Engineer: The target is a DUF1844 domain-containing protein from a Planctomycetota bacterium, and the binder is a nanobody. The surface it covers is mostly helical, lined with small and greasy side chains, and bordered by a proline-rich loop that also carries charge. These are the two starting sequences, each numbered straight along the chain.

Target: MACILPTLLHRASKGVIMSDASSALPEANFLTFCSGLCTQALMQLGEVPFPDSGQRQENLPFARYTIDILCILREKTQGNLTQEERSYLDAAIEDLQTRMAQKQS

Starting nanobody: QVQLQESGGGLVQAGGSLRLSCAASGSTSIFLALTWYRQAPGKQREWVATMLGDGVLSYASSVEGRFTLSRDNAKNTVYLQMNSLKPEDTAVYYCNLVRLSGEYWGQGTQVTVSS

Structure prediction before any mutation:
């Protein structure tokens, strides 16, 4: 929680409006953390627009890295997830790996 | 199965305001990205604004400062507050949602700004 606020305050001098951003925040939990990594991978796969341009661009080496991080997270959390959390993470990794394979074929 | 329902469009005079809603049905409120696009007759679909699931917001330069995204997690709804509307904002506005289960589009809501 507190780790994010200093970064947002630092960016206020560059035109980022800190108080407006808080109304867009999800609940802080494992699922929303994982979904953030999924979004990063999708942006890197060219499937979601980048925030600063609204354009879709591929960067497959970065997408591979992000997918690998999700795989590591799955292994490091083995035995410590709820059924919902495990199902989400498994489905996310499968989906992203499928998309990655389609881009590289 | 996810269904998107857009609402809040209509006719408004220049300088006025509208608030569009994009509500998702389904078993979870978690989304990866929710994007508003718009398309005027005879023009290409134009990116308007994106809310990432982690709360990062981005806006097209043509609407920055006038349009504001927000979310209501309890209602699984994302809002686009459109202020200081111009005739050039006239278009069908589409909600696009990316979730783990796939990408979904609404059918669009008409916004008409009269001069």
């Amino acid at each position: 929680m507190a780790c994010i606020l200093p970064t947002l305050l630092h960016r206020a001098s560059k035109g980022v409006i800190m108080s407006d951003a808080s109304s867009a925040l999800p609940e802080a939990n494992f699922l929303t953390f994982c979904s953030g990594l999924c979004t990063q991978a999708l942006m890197q796969l060219g499937e979601v627009p980048f925030p600063d341009s609204g354009q879709r661009q591929e960067n497959l080496p970065f997408a591979r890295y992000t997918i690998d991080i999700l795989c590591i997270l799955r292994e490091k959390t083995q035995g410590n997830l709820t059924q919902e959390e495990r199902s989400y993470l498994d489905a996310a990794i499968e989906d992203l790996q499928t998309r990655m394979a389609q881009k590289q074929s | 199965q996810v269904q998107l329902q857009e609402s809040g469009g209509g006719l408004v005079q220049a300088g006025g305001s509208l608030r569009l809603s994009c509500a998702a049905s389904g078993s979870t409120s978690i989304f990866l990205a929710l994007t508003w696009y718009r398309q005027a007759p005879g023009k290409q679909r134009e990116w308007v604004a994106t809310m990432l699931g982690d709360g990062v917001l981005s806006y097209a330069s043509s609407v920055e400062g006038r349009f504001t995204l927000s979310r209501d997690n309890a209602k699984n709804t994302v809002y686009l507050q459109m202020n200081s509307l111009k005739p050039e904002d006239t278009a069908v506005y589409y909600c696009n949602l990316v979730r783990l289960s796939g990408e979904y589009w609404g059918q669009g809501t008409q916004v008409t700004v009269s001069s």

What holds the starting complex together?

Analyst: All three CDRs contribute. In CDR1, the binder's Ile30 meets the target's Leu31 and Tyr88, Leu32 sits over Ser35, Cys38, Thr39 and Leu42, and Ala33 touches Val48. In CDR2, Leu52 rests on the target's Thr39 and Met43, while Ser58 contacts Pro51 and hydrogen-bonds to its backbone. In CDR3, Val98 meets Val48, Leu100 covers Tyr88, Ala91 and Ala92, and Glu103 forms a salt bridge with Arg56. Structures and binding effects alike are computed, the latter from how a structure prediction model scored each interface; nothing here is measured.

Engineer: Take Leu52 in CDR2, which lies against the target's Thr39 and Met43. What does L52Y do?

Analyst: The variant is predicted to bind much more tightly, so L52Y enters the parent sequence. Tyr52 keeps Thr39 and Met43, reaches the target's Val48 and Pro51 as well, and its side chain hydrogen-bonds to the backbone of Pro49. A likely reason is that tyrosine pairs a broad aromatic ring with a polar group, which suits a site that is part greasy and part exposed backbone.

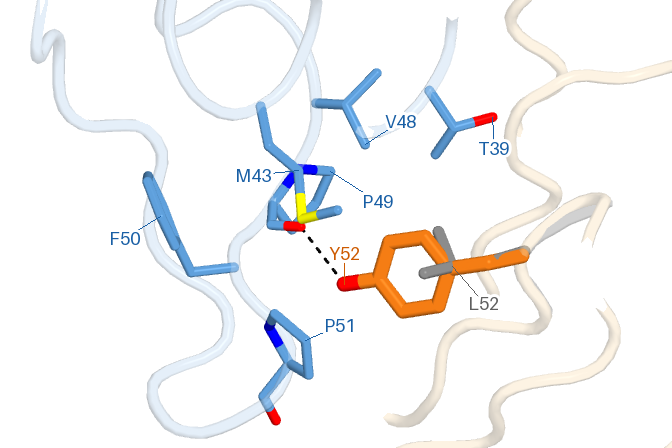
Close-up of L52Y, with the old side chain in gray, the new one in orange and target residues including Thr39, Met43, Pro49 and Pro51 in blue. The close-ups each come from a single predicted structure, whose polar contacts are dashed; a bond that most other predictions lack is treated as absent in the text.

Engineer: Next come two mutations together, Y59F + L100E. Tyr59 is only loosely near the target's Lys14, whereas Leu100 in CDR3 packs against Cys38, Tyr88 and Ala92. How does the pair fare?

Analyst: The modelled interface deteriorates badly, and the parent sequence stands. Glu100 still lies against the target's Tyr88 and Ala92 but loses Cys38, and Phe59 has no steady contact. The binder's Tyr37 gains a hydrogen bond to the target's Arg56, without rescuing the result. Putting a charge on a largely greasy patch is a plausible cause, but the mutations come together, so the blame can't be assigned.

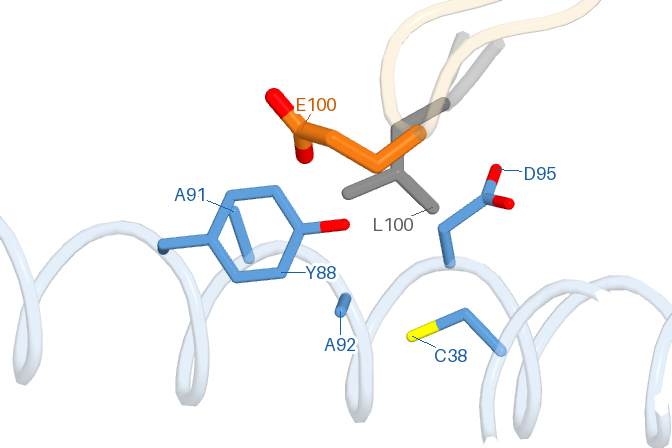
Close-up of L100E, with target residues Cys38, Tyr88, Ala91, Ala92 and Asp95.

Engineer: Ala33 in CDR1 makes a small contact with the target's Val48. What happens with A33F?

Analyst: It is expected to be a much weaker binder, and is dropped. Phe33 keeps Val48 and adds Thr39 and Leu42, yet the whole pose shifts. The binder's Leu32 loses the target's Cys38 and Leu42, and Leu100 loses Cys38. The ring is probably too bulky here, gaining its own contacts at its neighbours' expense.

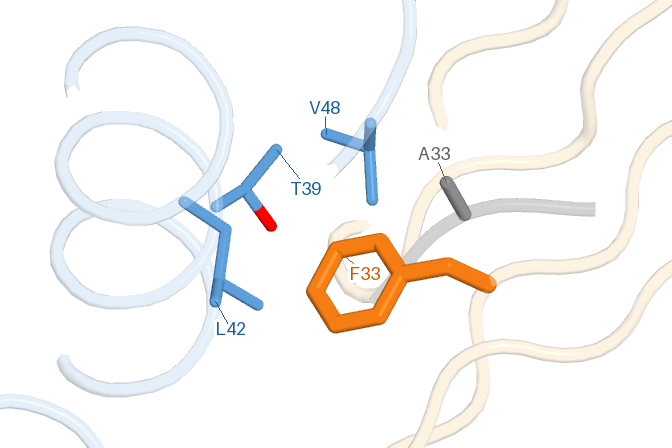
Close-up of A33F, with target residues Thr39, Leu42 and Val48.

Engineer: Back to position 52, where the parent sequence now has tyrosine. How does Y52H compare?

Analyst: The variant is predicted to bind more weakly, so tyrosine stays. His52 keeps the target's Thr39, Met43 and Pro51, along with the side-chain hydrogen bond to the backbone of Pro49, but loses Val48. Elsewhere, the binder's Leu100 loses Cys38. Histidine is smaller and more polar than tyrosine, which may suit this partly greasy site less well.

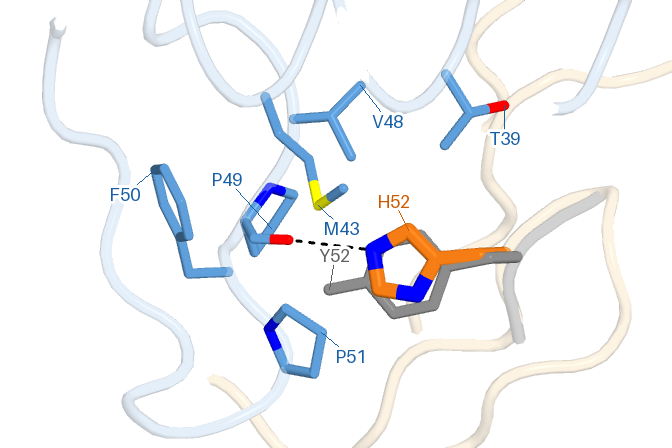
Close-up of Y52H, with target residues including Thr39, Met43, Val48, Pro49 and Pro51.

Engineer: Thr50, also in CDR2, just grazes the target's Pro49. What about T50W?

Analyst: The modelled interface deteriorates sharply, and the mutation isn't kept. That is striking, because Trp50 itself packs against the target's Pro49, Phe50, Pro51 and Gly54. Meanwhile the binder's Ala33 and Val98 both lose Val48, and Trp47 loses Ser53. The large side chain probably crowds out contacts that were already working.

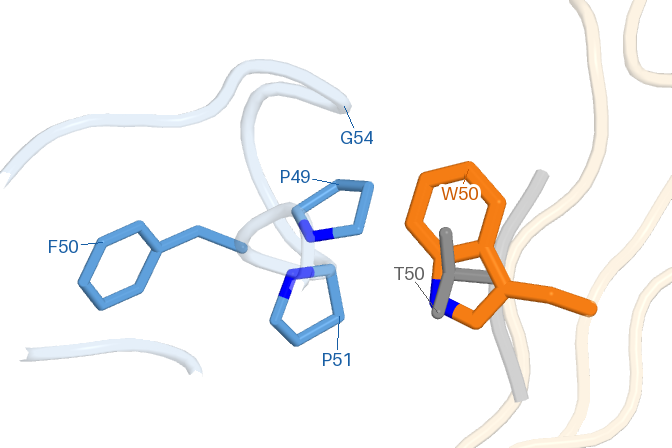
Close-up of T50W, with target residues Pro49, Phe50, Pro51 and Gly54.

Engineer: At the edge of CDR1, Ile30 rests on the target's Tyr88. Does I30R change much?

Analyst: It is expected to be a stronger binder, by a plain margin, and arginine is carried forward. Arg30 keeps Tyr88 and adds the target's Leu31. One extra contact is a thin explanation; perhaps the long side chain can lie along the tyrosine ring while its charge stays in water.

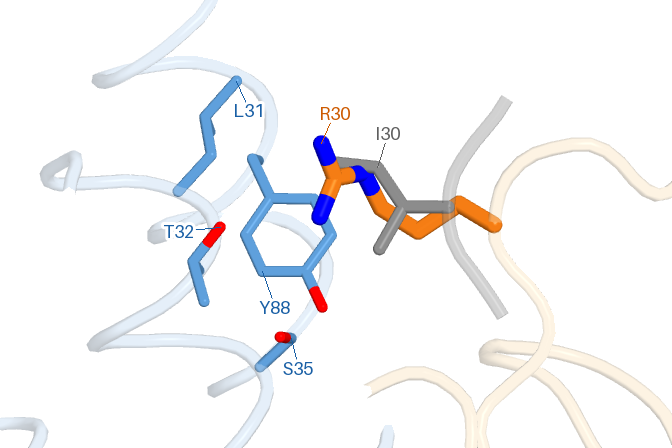
Close-up of I30R, with target residues Leu31, Thr32, Ser35 and Tyr88.

Engineer: Ser58 in CDR2 sits against the target's Pro51. How does S58F do?

Analyst: This variant is predicted to bind more weakly, and serine remains. Phe58 holds on to Pro51 and also packs against the target's Arg11. Nothing is listed as lost, so the contacts alone don't explain the drop. The much larger side chain may simply fit poorly.

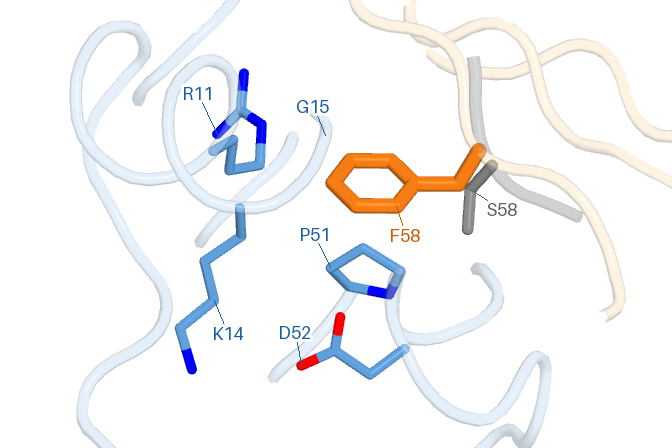
Close-up of S58F, with target residues including Arg11, Lys14, Pro51 and Asp52.

Engineer: Asp54, at the tip of CDR2, forms a salt bridge with the target's Arg11. What does D54I do?

Analyst: The modelled interface improves clearly, and D54I joins the parent sequence. The salt bridge goes, and the binder's Val56 also loses its contact with Arg11. In exchange, Ile54 comes only loosely near the target's Leu8, Pro26, Thr32, Ser35 and Gly36. A greasy side chain may suit these uncharged neighbours better than aspartate, though such light contacts leave the result only partly explained.

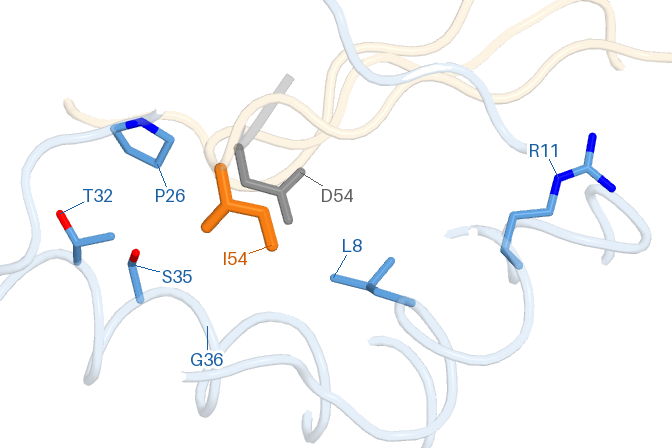
Close-up of D54I, with target residues Leu8, Arg11, Pro26, Thr32, Ser35 and Gly36.

Engineer: Position 58 can also be trimmed. What is the effect of S58G?

Analyst: Predicted binding is about level with the parent sequence, which is left unchanged. Gly58 only skims the target's Pro51, while the binder's Ile54 gains a contact with Gly36. The serine side chain seems to contribute little by itself.

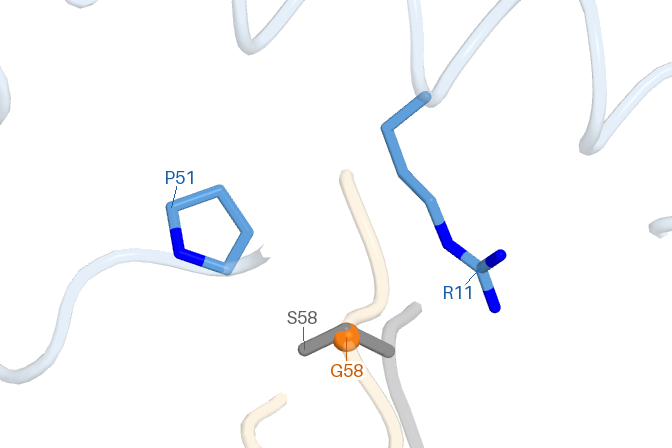
Close-up of S58G, with target residues Arg11 and Pro51.

Engineer: In CDR3, Glu103 has a salt bridge with the target's Arg56 but also lies close to Glu47, a like charge. What about E103W?

Analyst: It is expected to be a far weaker binder, so glutamate stays. Trp103 packs against the target's Glu47 and Arg56 and hydrogen-bonds to Glu47, but the salt bridge is gone. The binder's Asn96 also loses its hydrogen bond to Arg56. Some CDR2 contacts appear, including Tyr52 on Val48, without making up the difference. The missing negative charge opposite Arg56 is the likeliest reason.

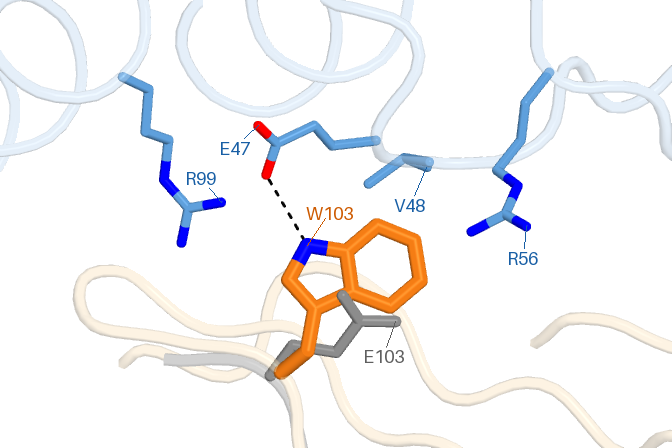
Close-up of E103W, with target residues Glu47, Val48, Arg56 and Arg99.

Engineer: E103Q keeps nearly the same shape and removes only the charge. How does that one come out?

Analyst: The variant is predicted to bind more weakly, though the fall is smaller than with tryptophan. Gln103 still hydrogen-bonds to the target's Arg56, and the like-charge clash with Glu47 is relieved. Even so, the parent sequence holds. This close swap supports the idea that the charge itself matters at 103.

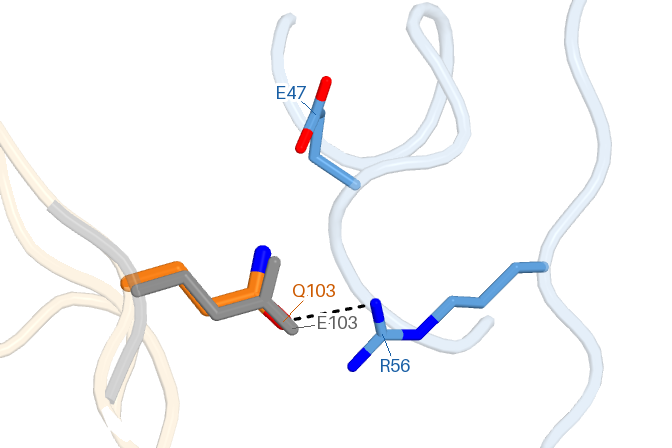
Close-up of E103Q, with target residues Glu47 and Arg56.

Engineer: Now a pair, A33S + S101F. Ala33 touches the target's Val48, and Ser101 in CDR3 makes a hydrogen bond from its backbone to Asp95. What is the result?

Analyst: The modelled interface improves plainly, and both mutations are carried forward. Ser33 keeps Val48. Phe101 keeps the backbone hydrogen bond and packs against the target's Ala91, Glu94 and Asp95. The binder's Ile54 gains Ser35 and Gly36, while Leu32 loses Ser35. Most of the new contact comes from the phenylalanine, but the pair is tested together, so the gain can't be divided between them.

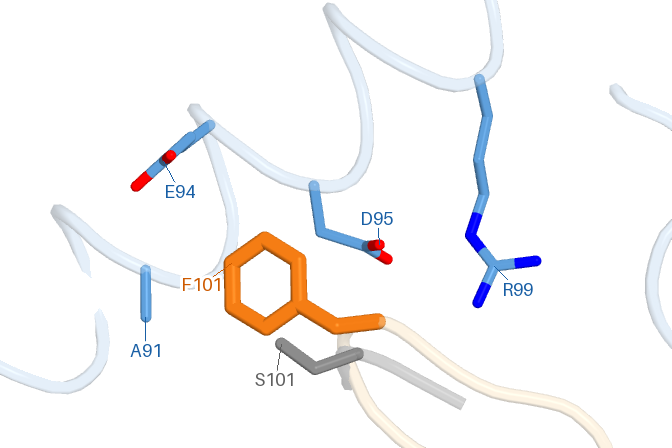
Close-up of S101F, with target residues Ala91, Glu94, Asp95 and Arg99.

Engineer: Would a smaller greasy side chain serve at that position? The mutation is F101I.

Analyst: No; it is predicted to bind much more weakly, and phenylalanine stays. Ile101 keeps the backbone hydrogen bond to the target's Asp95 and some packing there, but loses Ala91 and Glu94. The binder's Tyr52 picks up Val48, which doesn't compensate. Being greasy is evidently not enough in the model; the larger aromatic ring probably covers this helix better.

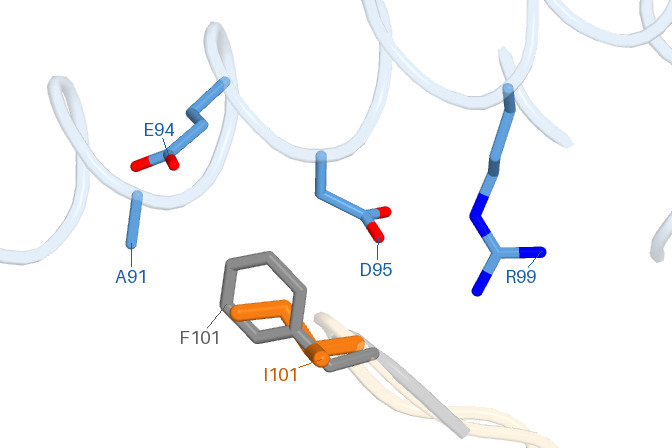
Close-up of F101I, with target residues Ala91, Glu94, Asp95 and Arg99.

Engineer: Val98, also in CDR3, packs against the target's Val48. What follows from V98F?

Analyst: The modelled interface deteriorates severely, and valine is retained. Phe98 keeps Val48 and adds the target's Glu47. But the binder's Ile54 loses Ser35 and Gly36, and the backbone hydrogen bond from the binder's Arg99 to the target's Arg99 disappears. New contacts by Leu32, Tyr37 and Tyr52 don't offset this. The extra bulk probably disturbs the surrounding fit.

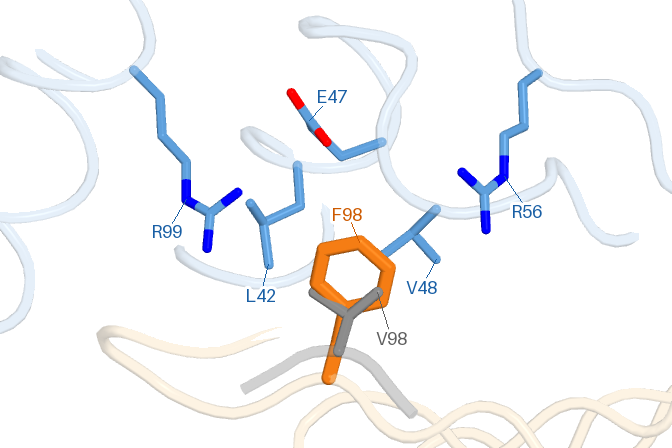
Close-up of V98F, with target residues Leu42, Glu47, Val48, Arg56 and Arg99.

Engineer: At position 58, a longer polar side chain could reach further. How does S58Q perform?

Analyst: It is expected to be a weaker binder, and serine is kept. On paper Gln58 does well: it stays on the target's Pro51 and hydrogen-bonds to Arg11 and to the backbone of Asp52. The only listed loss is Ile54's contact with Gly36. The contacts don't account for the result, though the side chain is again larger than serine.

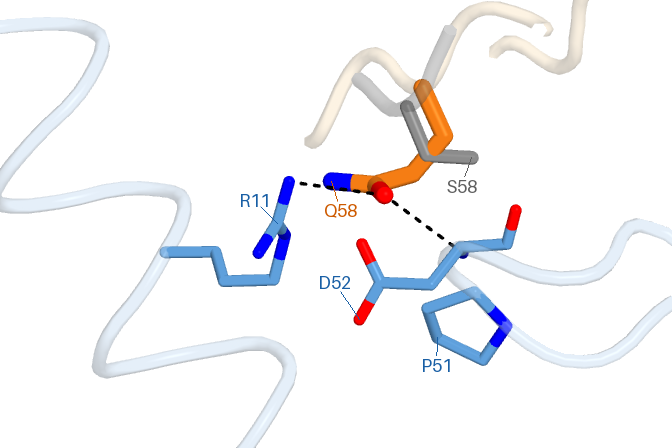
Close-up of S58Q, with target residues Arg11, Pro51 and Asp52.

Engineer: And a flexible, greasy side chain at the same place, S58M?

Analyst: Binding is again predicted to be weaker, leaving the parent sequence as it was. Met58 still packs against the target's Pro51, and the binder's Ile54 trades Gly36 for Thr32. Those contacts look nearly even, so size is once more the best guess: phenylalanine, glutamine and methionine all lose ground here, while glycine doesn't.

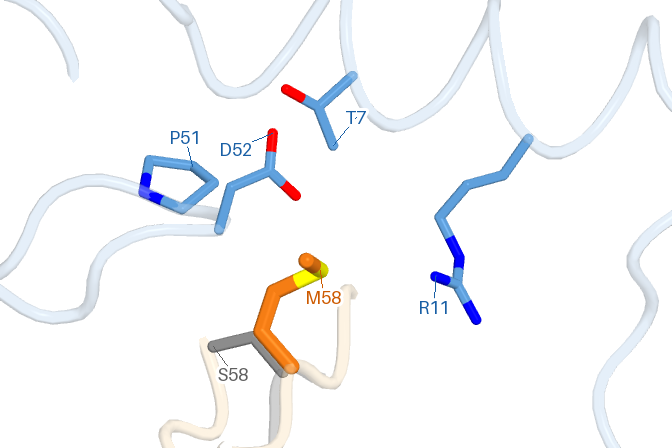
Close-up of S58M, with target residues Thr7, Arg11, Pro51 and Asp52.

Engineer: Leu57 in CDR2 lies loosely near the target's Ala12. What does L57F do?

Analyst: Essentially nothing: the variant is predicted to bind about as well as the parent sequence, which isn't changed. Phe57 makes a hydrogen bond from its backbone to the target's Arg11, but its ring adds no listed packing. A side chain with so little contact probably has little influence.

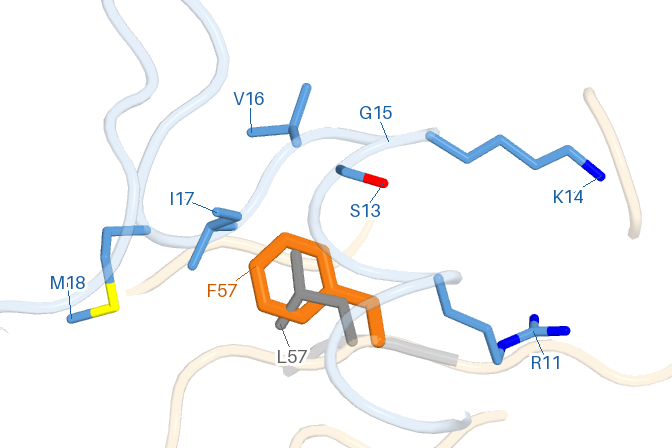
Close-up of L57F, with target residues including Arg11, Lys14, Val16 and Met18.

Engineer: What if position 57 is made polar, with L57Q?

Analyst: The expected strength is again much the same, and leucine stays. Gln57 hovers near the target's Val16, Ile17 and Ser19 without firm contact. Greasy, aromatic and polar side chains all score alike here, which fits a position at the margin of the interface.

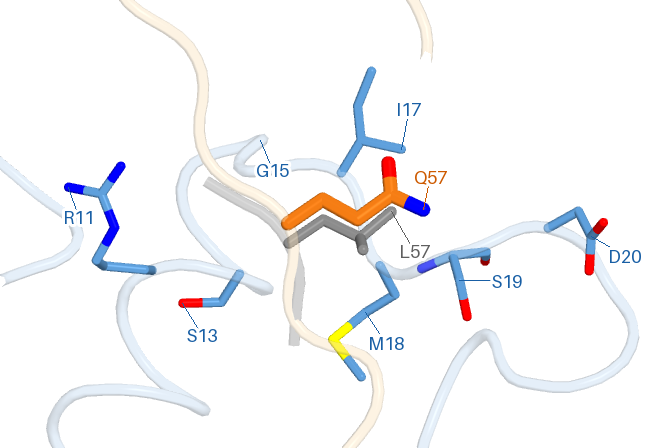
Close-up of L57Q, with target residues including Arg11, Ile17, Met18 and Ser19.

Engineer: Which sequence comes out best overall?

Analyst: The one carrying I30R, A33S, L52Y, D54I and S101F. It is predicted to bind far more tightly than the starting nanobody, with a confidently modelled interface. Whether it really binds is unknown.

Best design: QVQLQESGGGLVQAGGSLRLSCAASGSTSRFLSLTWYRQAPGKQREWVATMYGIGVLSYASSVEGRFTLSRDNAKNTVYLQMNSLKPEDTAVYYCNLVRLFGEYWGQGTQVTVSS

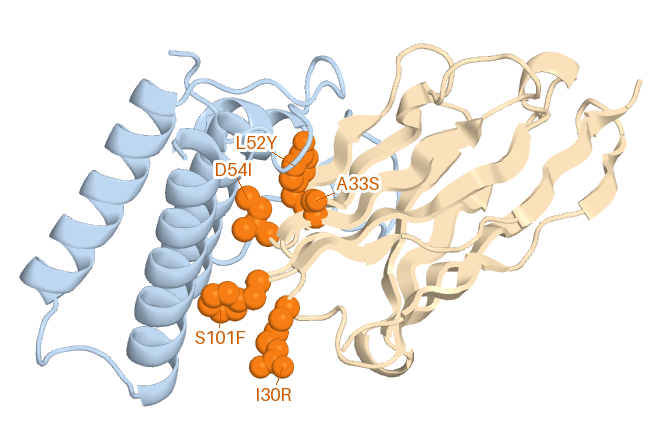
The whole final complex, with the target in pale blue, the binder in pale orange and the side chains that differ from the start as orange spheres.

Engineer: So what does this target want from a binder?

Analyst: The predictions favor a large aromatic side chain with a polar group at position 52, where tyrosine outranks leucine and histidine over the target's Thr39, Met43 and the proline loop. At 101 they favor phenylalanine over isoleucine against Ala91, Glu94 and Asp95; its advantage over serine is seen only alongside A33S. Position 103 needs a negative charge facing Arg56, even with Glu47 nearby.

Small side chains suit the tighter places. Valine at 98 and alanine or serine at 33 fit beside the target's Val48, where phenylalanine is predicted to cost a lot. Threonine at 50 is favored over tryptophan, and serine or glycine at 58 over anything larger tried. Leu100 is best left greasy over Tyr88, Ala91 and Ala92, though the evidence against glutamate comes from a double mutation.

Arginine at 30 and isoleucine at 54 are favored, for reasons the contacts only partly show. Position 57 looks free to vary. The main thing to avoid is judging a mutation by its own new contacts: T50W, A33F and V98F all gain some, yet are predicted to weaken the interface as neighbouring contacts slip away.